Mutating a minibinder against 4-oxalocrotonate tautomerase

The target is 4-oxalocrotonate tautomerase from an unclassified Rhodanobacter.

Target sequence: MPLTLTLTEGVLPKGTEKATFSRLSDCMLKWHGQSENLDLKRNIVGSIHVVPKDHTFSGSMEGPVVFIEWKVPGFAFATREIQQGYIEEATDIVHEASKGKQPKDRIWVNVVHAVDGAWGIAGHALTNAQLTSGAPAA

Starting binder, 67 residues: SKKNLSPEERKKIREEIVEAFMKKNGVKKKKDFSAEVRKEIYEAIKKAFGEGANPIYLSYAMFYLFP

Predicted complex (target, then binder):
């Protein structure tokens, strides 16, 4: 399940982006009650995109931003409690990591559900039913 | 071998395992399982599926089982 952290250069202290990514990842597992599942943790994949200051915008002006994006099957982030709890805590994690300098209203958290049948991994297009059944044998 | 379990067979096995853990742990709602017990349930399901258990796919089911 891809996690993408995109942020303007200088929003986080240099060298702290990796630790922030790990906290955002662990927070997702915590909200799903899955902090002890190492196989599921291995399925959290992603990237950090540090963007030059002159290539991020708020309106028509250059400005510091943070984008946190999850791509997940439709049965992940499936309850209002999980959605609200994760989004609030993920915002707090980044705000804290910025030493309070990144305003919370400049931190976006979005969950993107893959269309049923379009979870692509290992060259397979998987349905929600295939994923929830434990998928086909190798 | 259990390599070629149907989706229906997998669902029944999961439900039986979850219900057994509910009884063992005195849990009335699946959402009340601790993260540690949810790991034990996952390992039990993985063992029951045997060679048909792919951790890349099976771990996704854990987001589904505990609404």
């Amino acid at each position: 399940m891809p996690l993408t952290l995109t942020l303007t250069e200088g929003v986080l202290p240099k060298g702290t982006e990796k630790a922030t990514f790990s906290r955002l990842s662990d927070c997702m597992l915590k909200w799903h009650g899955q902090s002890e599942n190492l196989d599921l943790k291995r399925n959290i994949v992603g990237s950090i995109h540090v963007v030059p200051k002159d290539h991020t915008f708020s309106g028509s002006m250059e400005g510091p931003v943070v984008f946190i994006e999850w791509k997940v099957p439709g049965f992940a982030f499936a309850t209002r409690e999980i959605q609200q709890g994760y989004i609030e805590e993920a915002t707090d994690i980044v705000h804290e990591a910025s030493k309070g300098k990144q305003p919370k209203d400049r931190i976006w958290v979005n969950v993107v559900h893959a269309v049923d049948g379009a979870w692509g991994i290992a060259g397979h297009a998987l349905t929600n039913a295939q994923l929830t059944s434990g998928a086909p044998a190798a | 071998s259990k390599k070629n379990l149907s989706p229906e067979e997998r669902k029944k096995i999961r439900e039986e395992i979850v219900e057994a853990f509910m009884k063992k742990n005195g849990v009335k709602k699946k959402k009340d399982f601790s993260a540690e017990v949810r790991k034990e349930i996952y390992e039990a399901i993985k063992k029951a599926f045997g060679e048909g258990a792919n951790p890349i796919y099976l771990s996704y089911a854990m987001f589904y089982l505990f609404p």

The site combines a largely hydrophobic patch (target Met1, Leu40, Phe75, Trp119), a polar edge (Asp39, Asn43) and a stretch near the C-terminus (Thr132 to Pro136). Binder helix 3 covers the patch, helix 2 runs along the edge, and helix 1 meets the C-terminal stretch.

All structures and binding outcomes here are computed rather than measured. Each candidate is built on, and compared with, the best design so far, called the incumbent.

Candidate 1. The R38E/Y60F/F63S variant is predicted to bind far more weakly than the starting design, and has no reliable pose. Binder Arg38 and Tyr60 originally hydrogen-bond to the target's His32 backbone and Trp119, while Phe63 fills the patch around Leu40. The mutations reverse a charge, remove a hydroxyl and strip away a ring, so no single cause stands out.

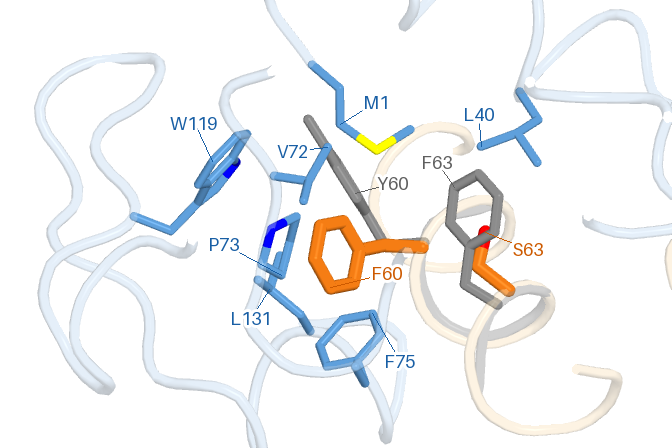
F63S and Y60F overlaid on the earlier pose near target Met1, Phe75 and Trp119, with old side chains gray, new ones orange and target residues blue. Dashes in these pictures mark polar contacts in a single prediction; the text goes by what most predictions agree on, which may be fewer bonds.

Candidate 2. In the computational screen, R10H weakens binding sharply. Binder Arg10, in helix 1, rests against target Ser133. Histidine may be too short to keep that contact, but the variant cannot be placed confidently enough to tell.

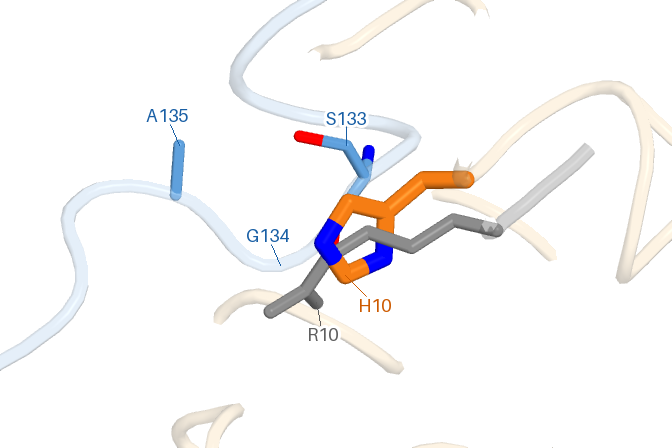
R10H beside target Ser133, Gly134 and Ala135.

Candidate 3. With R14E/R38Q/Y64S, the modelled interaction is severely undermined, leaving no dependable pose. The two binder arginines hydrogen-bond to the backbone of target Thr132 and His32, and Tyr64 lies against Phe75 and Thr132. Disturbing all three helices together obscures which loss matters.

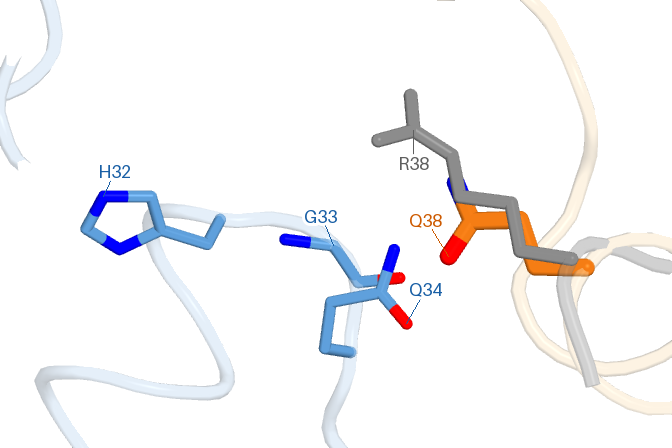
R38Q overlaid on the earlier pose near target His32, Gly33 and Gln34.

Candidate 4. For K39N/F49Y, the prediction is favorable, and this becomes the incumbent. In helix 2, binder Asn39 leans on target Glu36 as lysine did, and Tyr49 grazes Ser133 as phenylalanine did. Binder Arg10 gains a hydrogen bond to the target's Gly134 backbone, so the benefit may be indirect.

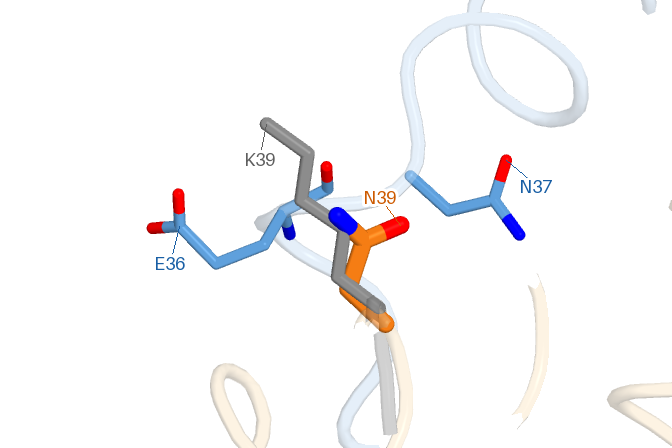
K39N beside target Glu36 and Asn37.

Candidate 5. The S59R/A61V variant is expected to bind more weakly than the incumbent. Binder Ser59 fits against target Asp39 and Leu40 and hydrogen-bonds to Asn43. Arginine bonds to the Asn43 backbone but leaves Asp39, while Val61 keeps alanine's contact with Thr132. Binder Ile56, Leu58 and Tyr60 all lose contacts, suggesting that the added bulk unseats helix 3.

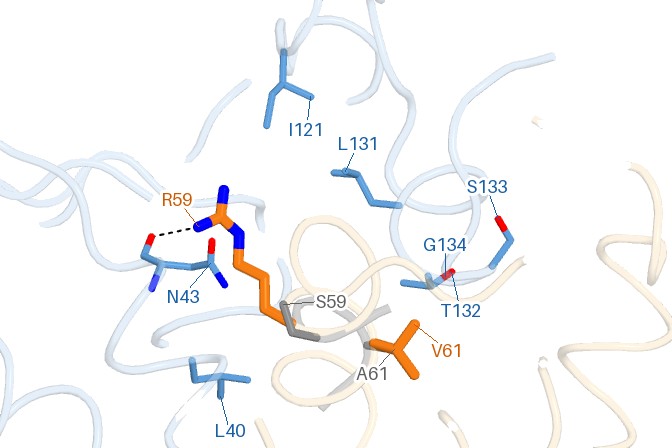
S59R and A61V near target Leu40, Asn43 and Thr132.

Candidate 6. Y42T is predicted to weaken binding greatly, and yields no trustworthy pose. Binder Tyr42 extends from helix 2 to lie against target Asn37 and Asp39, hydrogen-bonding to the latter. Threonine also has a hydroxyl, but probably holds it too close to the helix to reach.

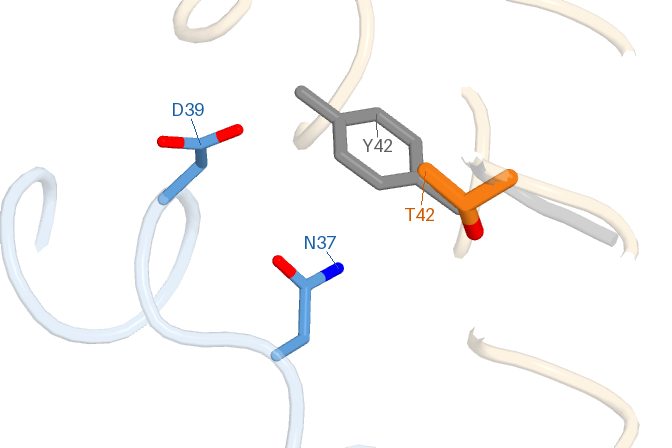
Y42T beside target Asn37 and Asp39.

Candidate 7. Under I56D/S59D/Y60E, the computed interaction is badly undermined and the pose becomes uncertain. All three original binder residues engage target Asn43. Their acidic replacements would bring negative charge near target Asp39 and into the hydrophobic patch, where repulsion and the cost of shedding water could both hurt.

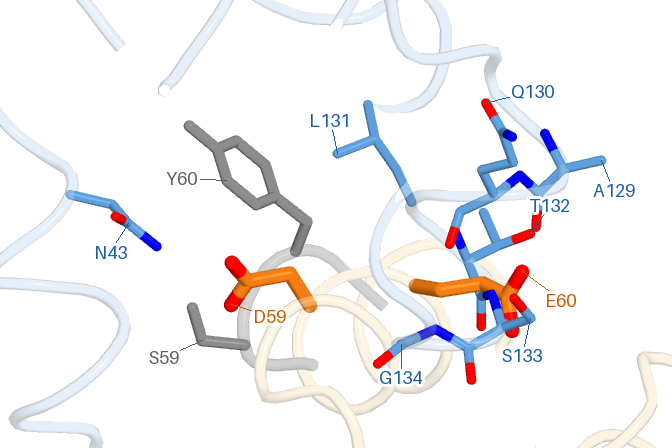
Y60E and S59D overlaid on the earlier pose, with target Asn43 and Ala129 through Gly134.

Candidate 8. Y49I/Y64R is strongly unfavorable in the prediction, with no credible pose. Binder Tyr49 only brushes target Ser133, whereas Tyr64 sits against Phe75 and Thr132. Exchanging that ring for a flexible, charged chain is a plausible cause, though the mutations are not separated.

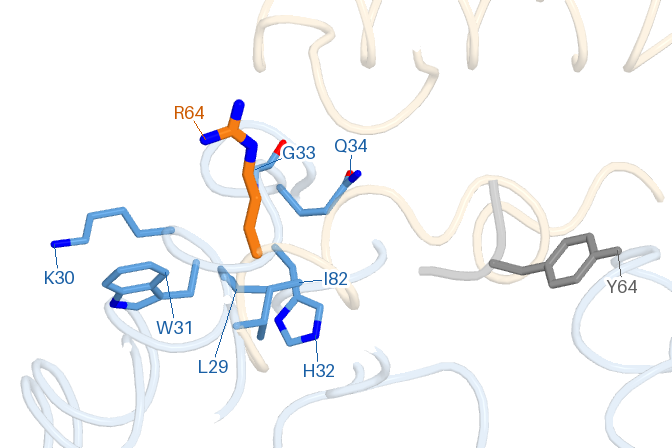
Y64R overlaid on the earlier pose, with target Leu29 through Gln34 and Ile82.

Candidate 9. The S59D/Y60W/F63I variant has far weaker predicted binding than the incumbent and cannot be placed reliably. Aspartate would sit near target Asp39, tryptophan lacks tyrosine's hydroxyl for bonding to Trp119, and isoleucine brings a branch close to the binder's backbone. Any of these could spoil the fit of helix 3.

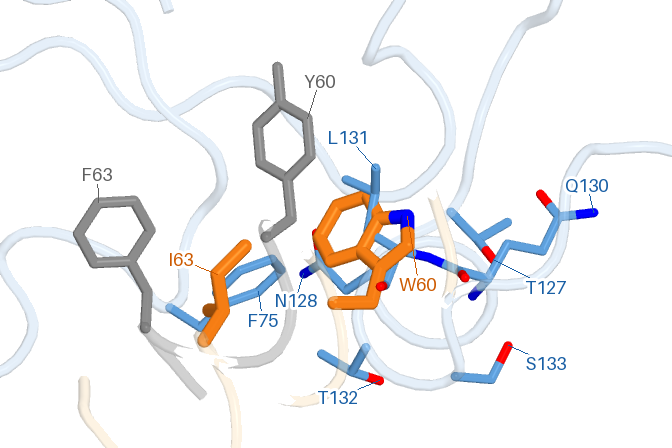
Y60W and F63I overlaid on the earlier pose, with target Phe75, Leu131 and Thr132.

Candidate 10. In the screen, P7N leaves predicted binding about the same, so the incumbent stays. Binder Pro7, early in helix 1, has no consistent target contact, and asparagine only skims Ser133 and Ala135.

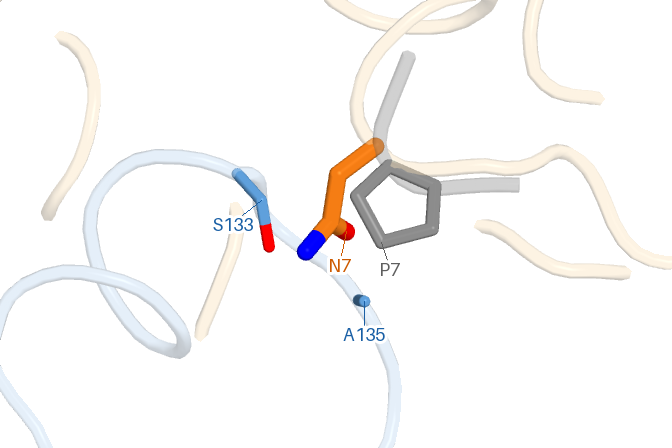
P7N near target Ser133 and Ala135.

Candidate 11. With R10K/A35V/Y60W, the modelled interaction is greatly weakened and no convincing pose remains. Lysine may not reproduce binder Arg10's bond to the target's Gly134 backbone, and valine adds bulk where Ala35 grazes target Gly33, Ser35 and Glu36. Tryptophan may again crowd the space beside target Trp119, although it is never tested alone.

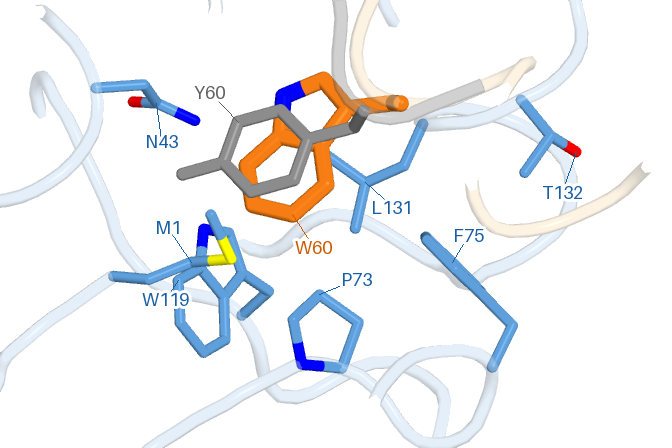
Y60W among target Met1, Asn43, Phe75 and Trp119.

Candidate 12. For R14Q/K31R/I56R, the computed effect is favorable, and all three mutations carry forward. Binder Gln14 preserves the hydrogen bond to the target's Thr132 backbone, and loop position 31 still makes no regular contact. Arg56 keeps its backbone bond to target Asn43 and now reaches Ile121, which its long aliphatic stem may suit. Binder Lys11 also engages target Thr132 and Ser133, while Arg10 loses its Gly134 bond. The gain cannot be assigned to one mutation.

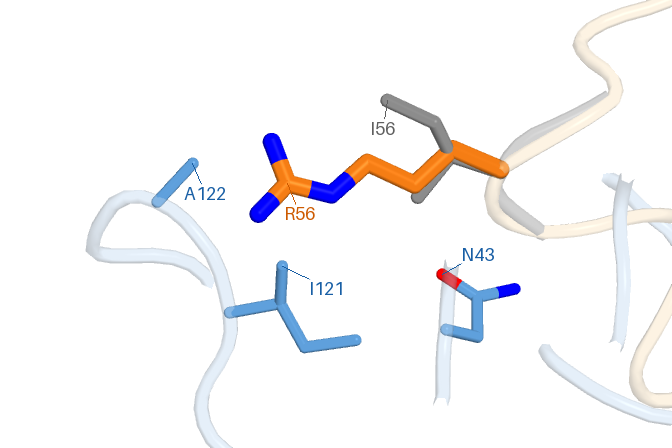
I56R beside target Asn43, Ile121 and Ala122.

Candidate 13. The P7N variant of this new incumbent is predicted to bind on par with it, and is not kept. Where binder Pro7 grazes target Ser133, asparagine rests against it and forms a hydrogen bond. Such a peripheral bond may merely replace one to water.

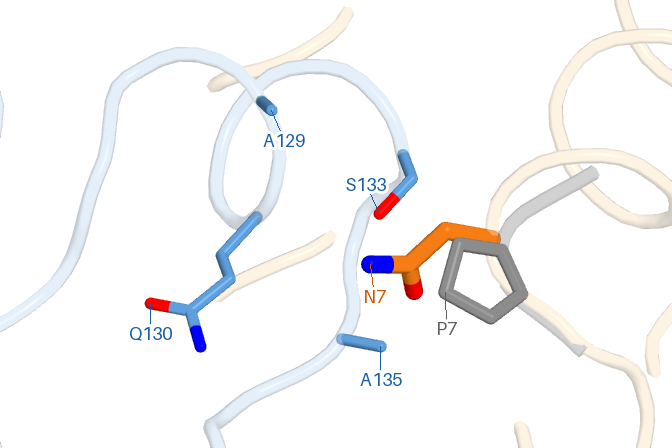
P7N near target Gln130, Ser133 and Ala135.

Candidate 14. R38K/F63Y/P67N is predicted to leave binding essentially unchanged, and the incumbent holds. Binder Lys38 stays against target Gly33 but drops the His32 backbone bond, Tyr63 keeps phenylalanine's contacts, and terminal residue 67 still touches only lightly. Binder Met62 gains a backbone bond to target Gln34, while Tyr60 loses Asn43 and Phe75, so gains and losses may cancel.

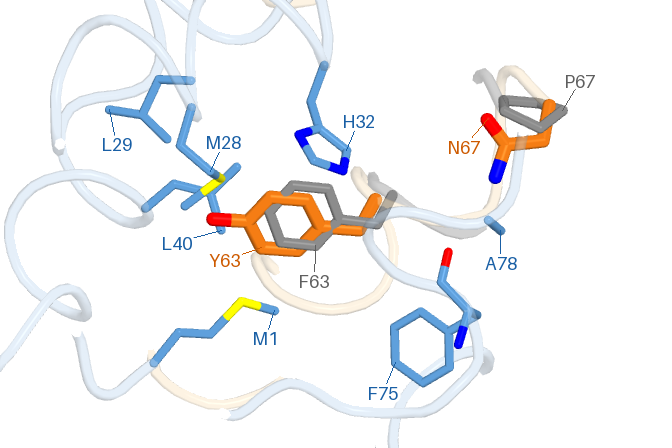
F63Y and P67N with target Met1, Met28, His32, Leu40 and Phe75.

Candidate 15. Due to Y42H, the predicted interaction is heavily undermined. Binder His42 still touches target Asp39, but loses the hydrogen bond to it and the contact with Asn37. A close approach between binder Glu36 and target Glu36 also disappears, without rescuing the result. As with threonine, the likely explanation is that a shorter side chain cannot match tyrosine's reach.

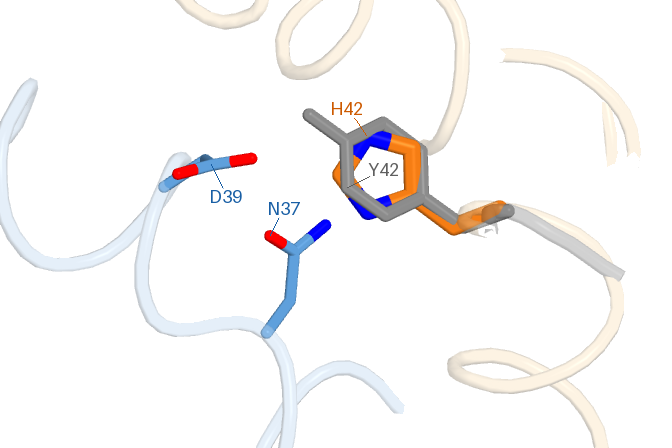
Y42H beside target Asn37 and Asp39.

Candidate 16. F63L is computed to be favorable and becomes the incumbent. Binder Leu63 retains target Met1, His32, Leu40 and Phe75 while giving up Met28 and Ala76. The contacts alone do not explain the gain. Perhaps a smaller, more flexible hydrophobic side chain fits this hollow with less strain.

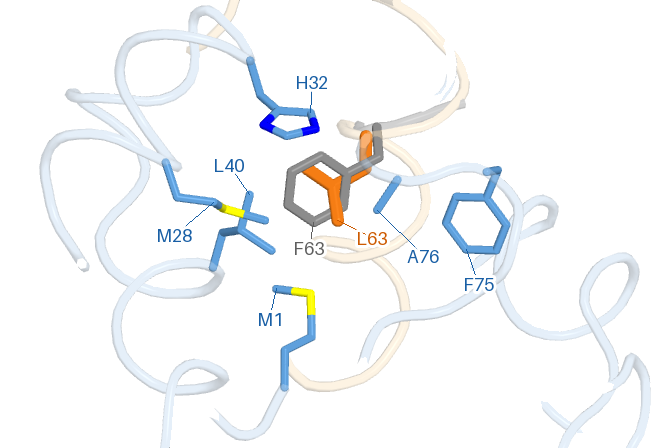
F63L among target Met1, Met28, His32, Leu40, Phe75 and Ala76.

Candidate 17. The P7N variant, now in the Leu63 background, has predicted binding comparable to the incumbent's and is set aside. Binder Asn7 again turns proline's light touch on target Ser133 into a hydrogen bond, and Tyr49 gains one to the Ser133 backbone. These extra bonds at the rim appear to add little.

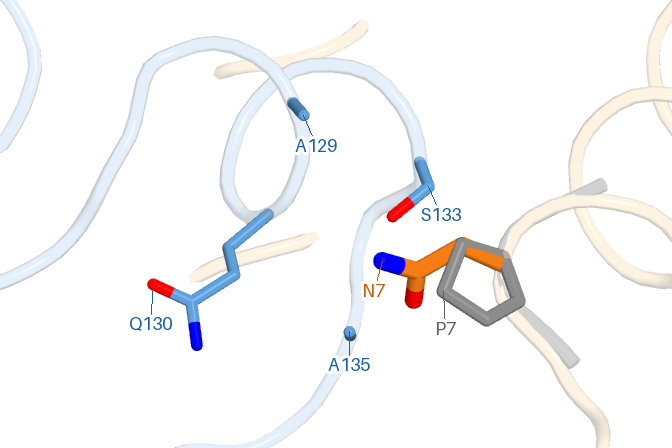
P7N with target Ala129, Ser133 and Ala135.

Candidate 18. In the screen, N4D/E36K leaves expected binding about where it was, and is not adopted. Binder loop position 4 has no lasting target contact either way. Position 36 only brushes target Glu36 before and after, probably too loosely for the charge reversal to matter.

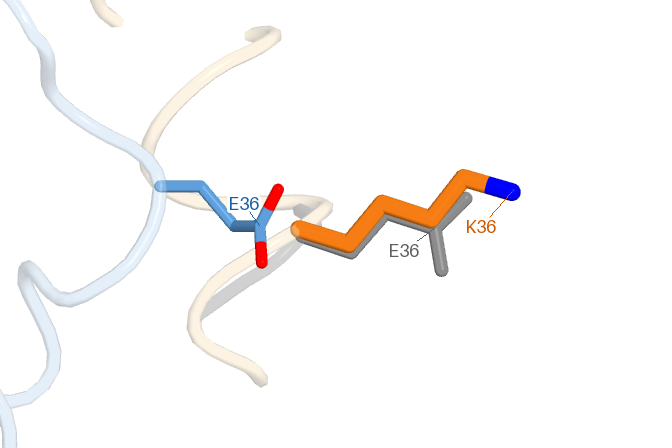
Binder E36K near target Glu36.

Candidate 19. With R10Y, the modelled interaction is largely undisturbed, and the incumbent remains. Binder Arg10 touches target Ala135, while tyrosine also covers Ser133 and Pro136. Binder Gln14 and Tyr49 gain bonds to the target's Ser133 backbone, but Tyr60 loses Phe75. Given the histidine result, reach may matter more than charge here, although the backgrounds differ.

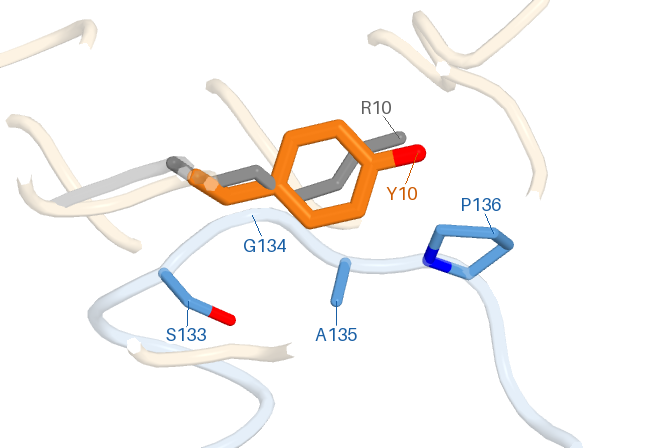
R10Y beside target Ser133, Gly134, Ala135 and Pro136.

The best design overall is candidate 16, carrying R14Q/K31R/K39N/F49Y/I56R/F63L. It is predicted to bind far better than the starting design, with a confidently modelled interface.

Final sequence: SKKNLSPEERKKIQEEIVEAFMKKNGVKKKRDFSAEVRNEIYEAIKKAYGEGANPRYLSYAMLYLFP

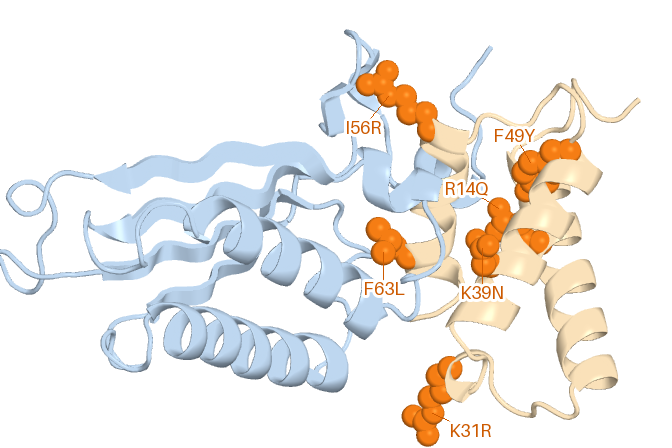
The final complex, with the target pale blue, the binder pale orange and side chains that differ from the start as orange spheres.

For this target, the predictions favor a helix 3 that sits closely on the hydrophobic patch. Binder Tyr60 spans it and hydrogen-bonds to target Trp119, leucine outperforms phenylalanine at 63, and Tyr64 covers target Phe75. Small, polar Ser59 bonds to target Asn43, and Arg56 extends to Ile121. The support for positions 56, 59, 60 and 64 comes only from combined mutations.

Along the polar edge, the predictions favor tyrosine at binder position 42, bonding to target Asp39 alongside a salt bridge from Lys46. Helix 1 holds the target's C-terminal stretch through hydrogen bonds from Lys11 and Gln14 to Thr132, and seems to need a long side chain, arginine or tyrosine, at 10.

The predictions argue against shortening binder position 42 or placing histidine at 10. More tentatively, they disfavor acidic residues or extra bulk around 59 and 60, and replacing the rings at 60 and 64. Added hydrogen bonds at the rim, as at position 7, bring no clear predicted benefit.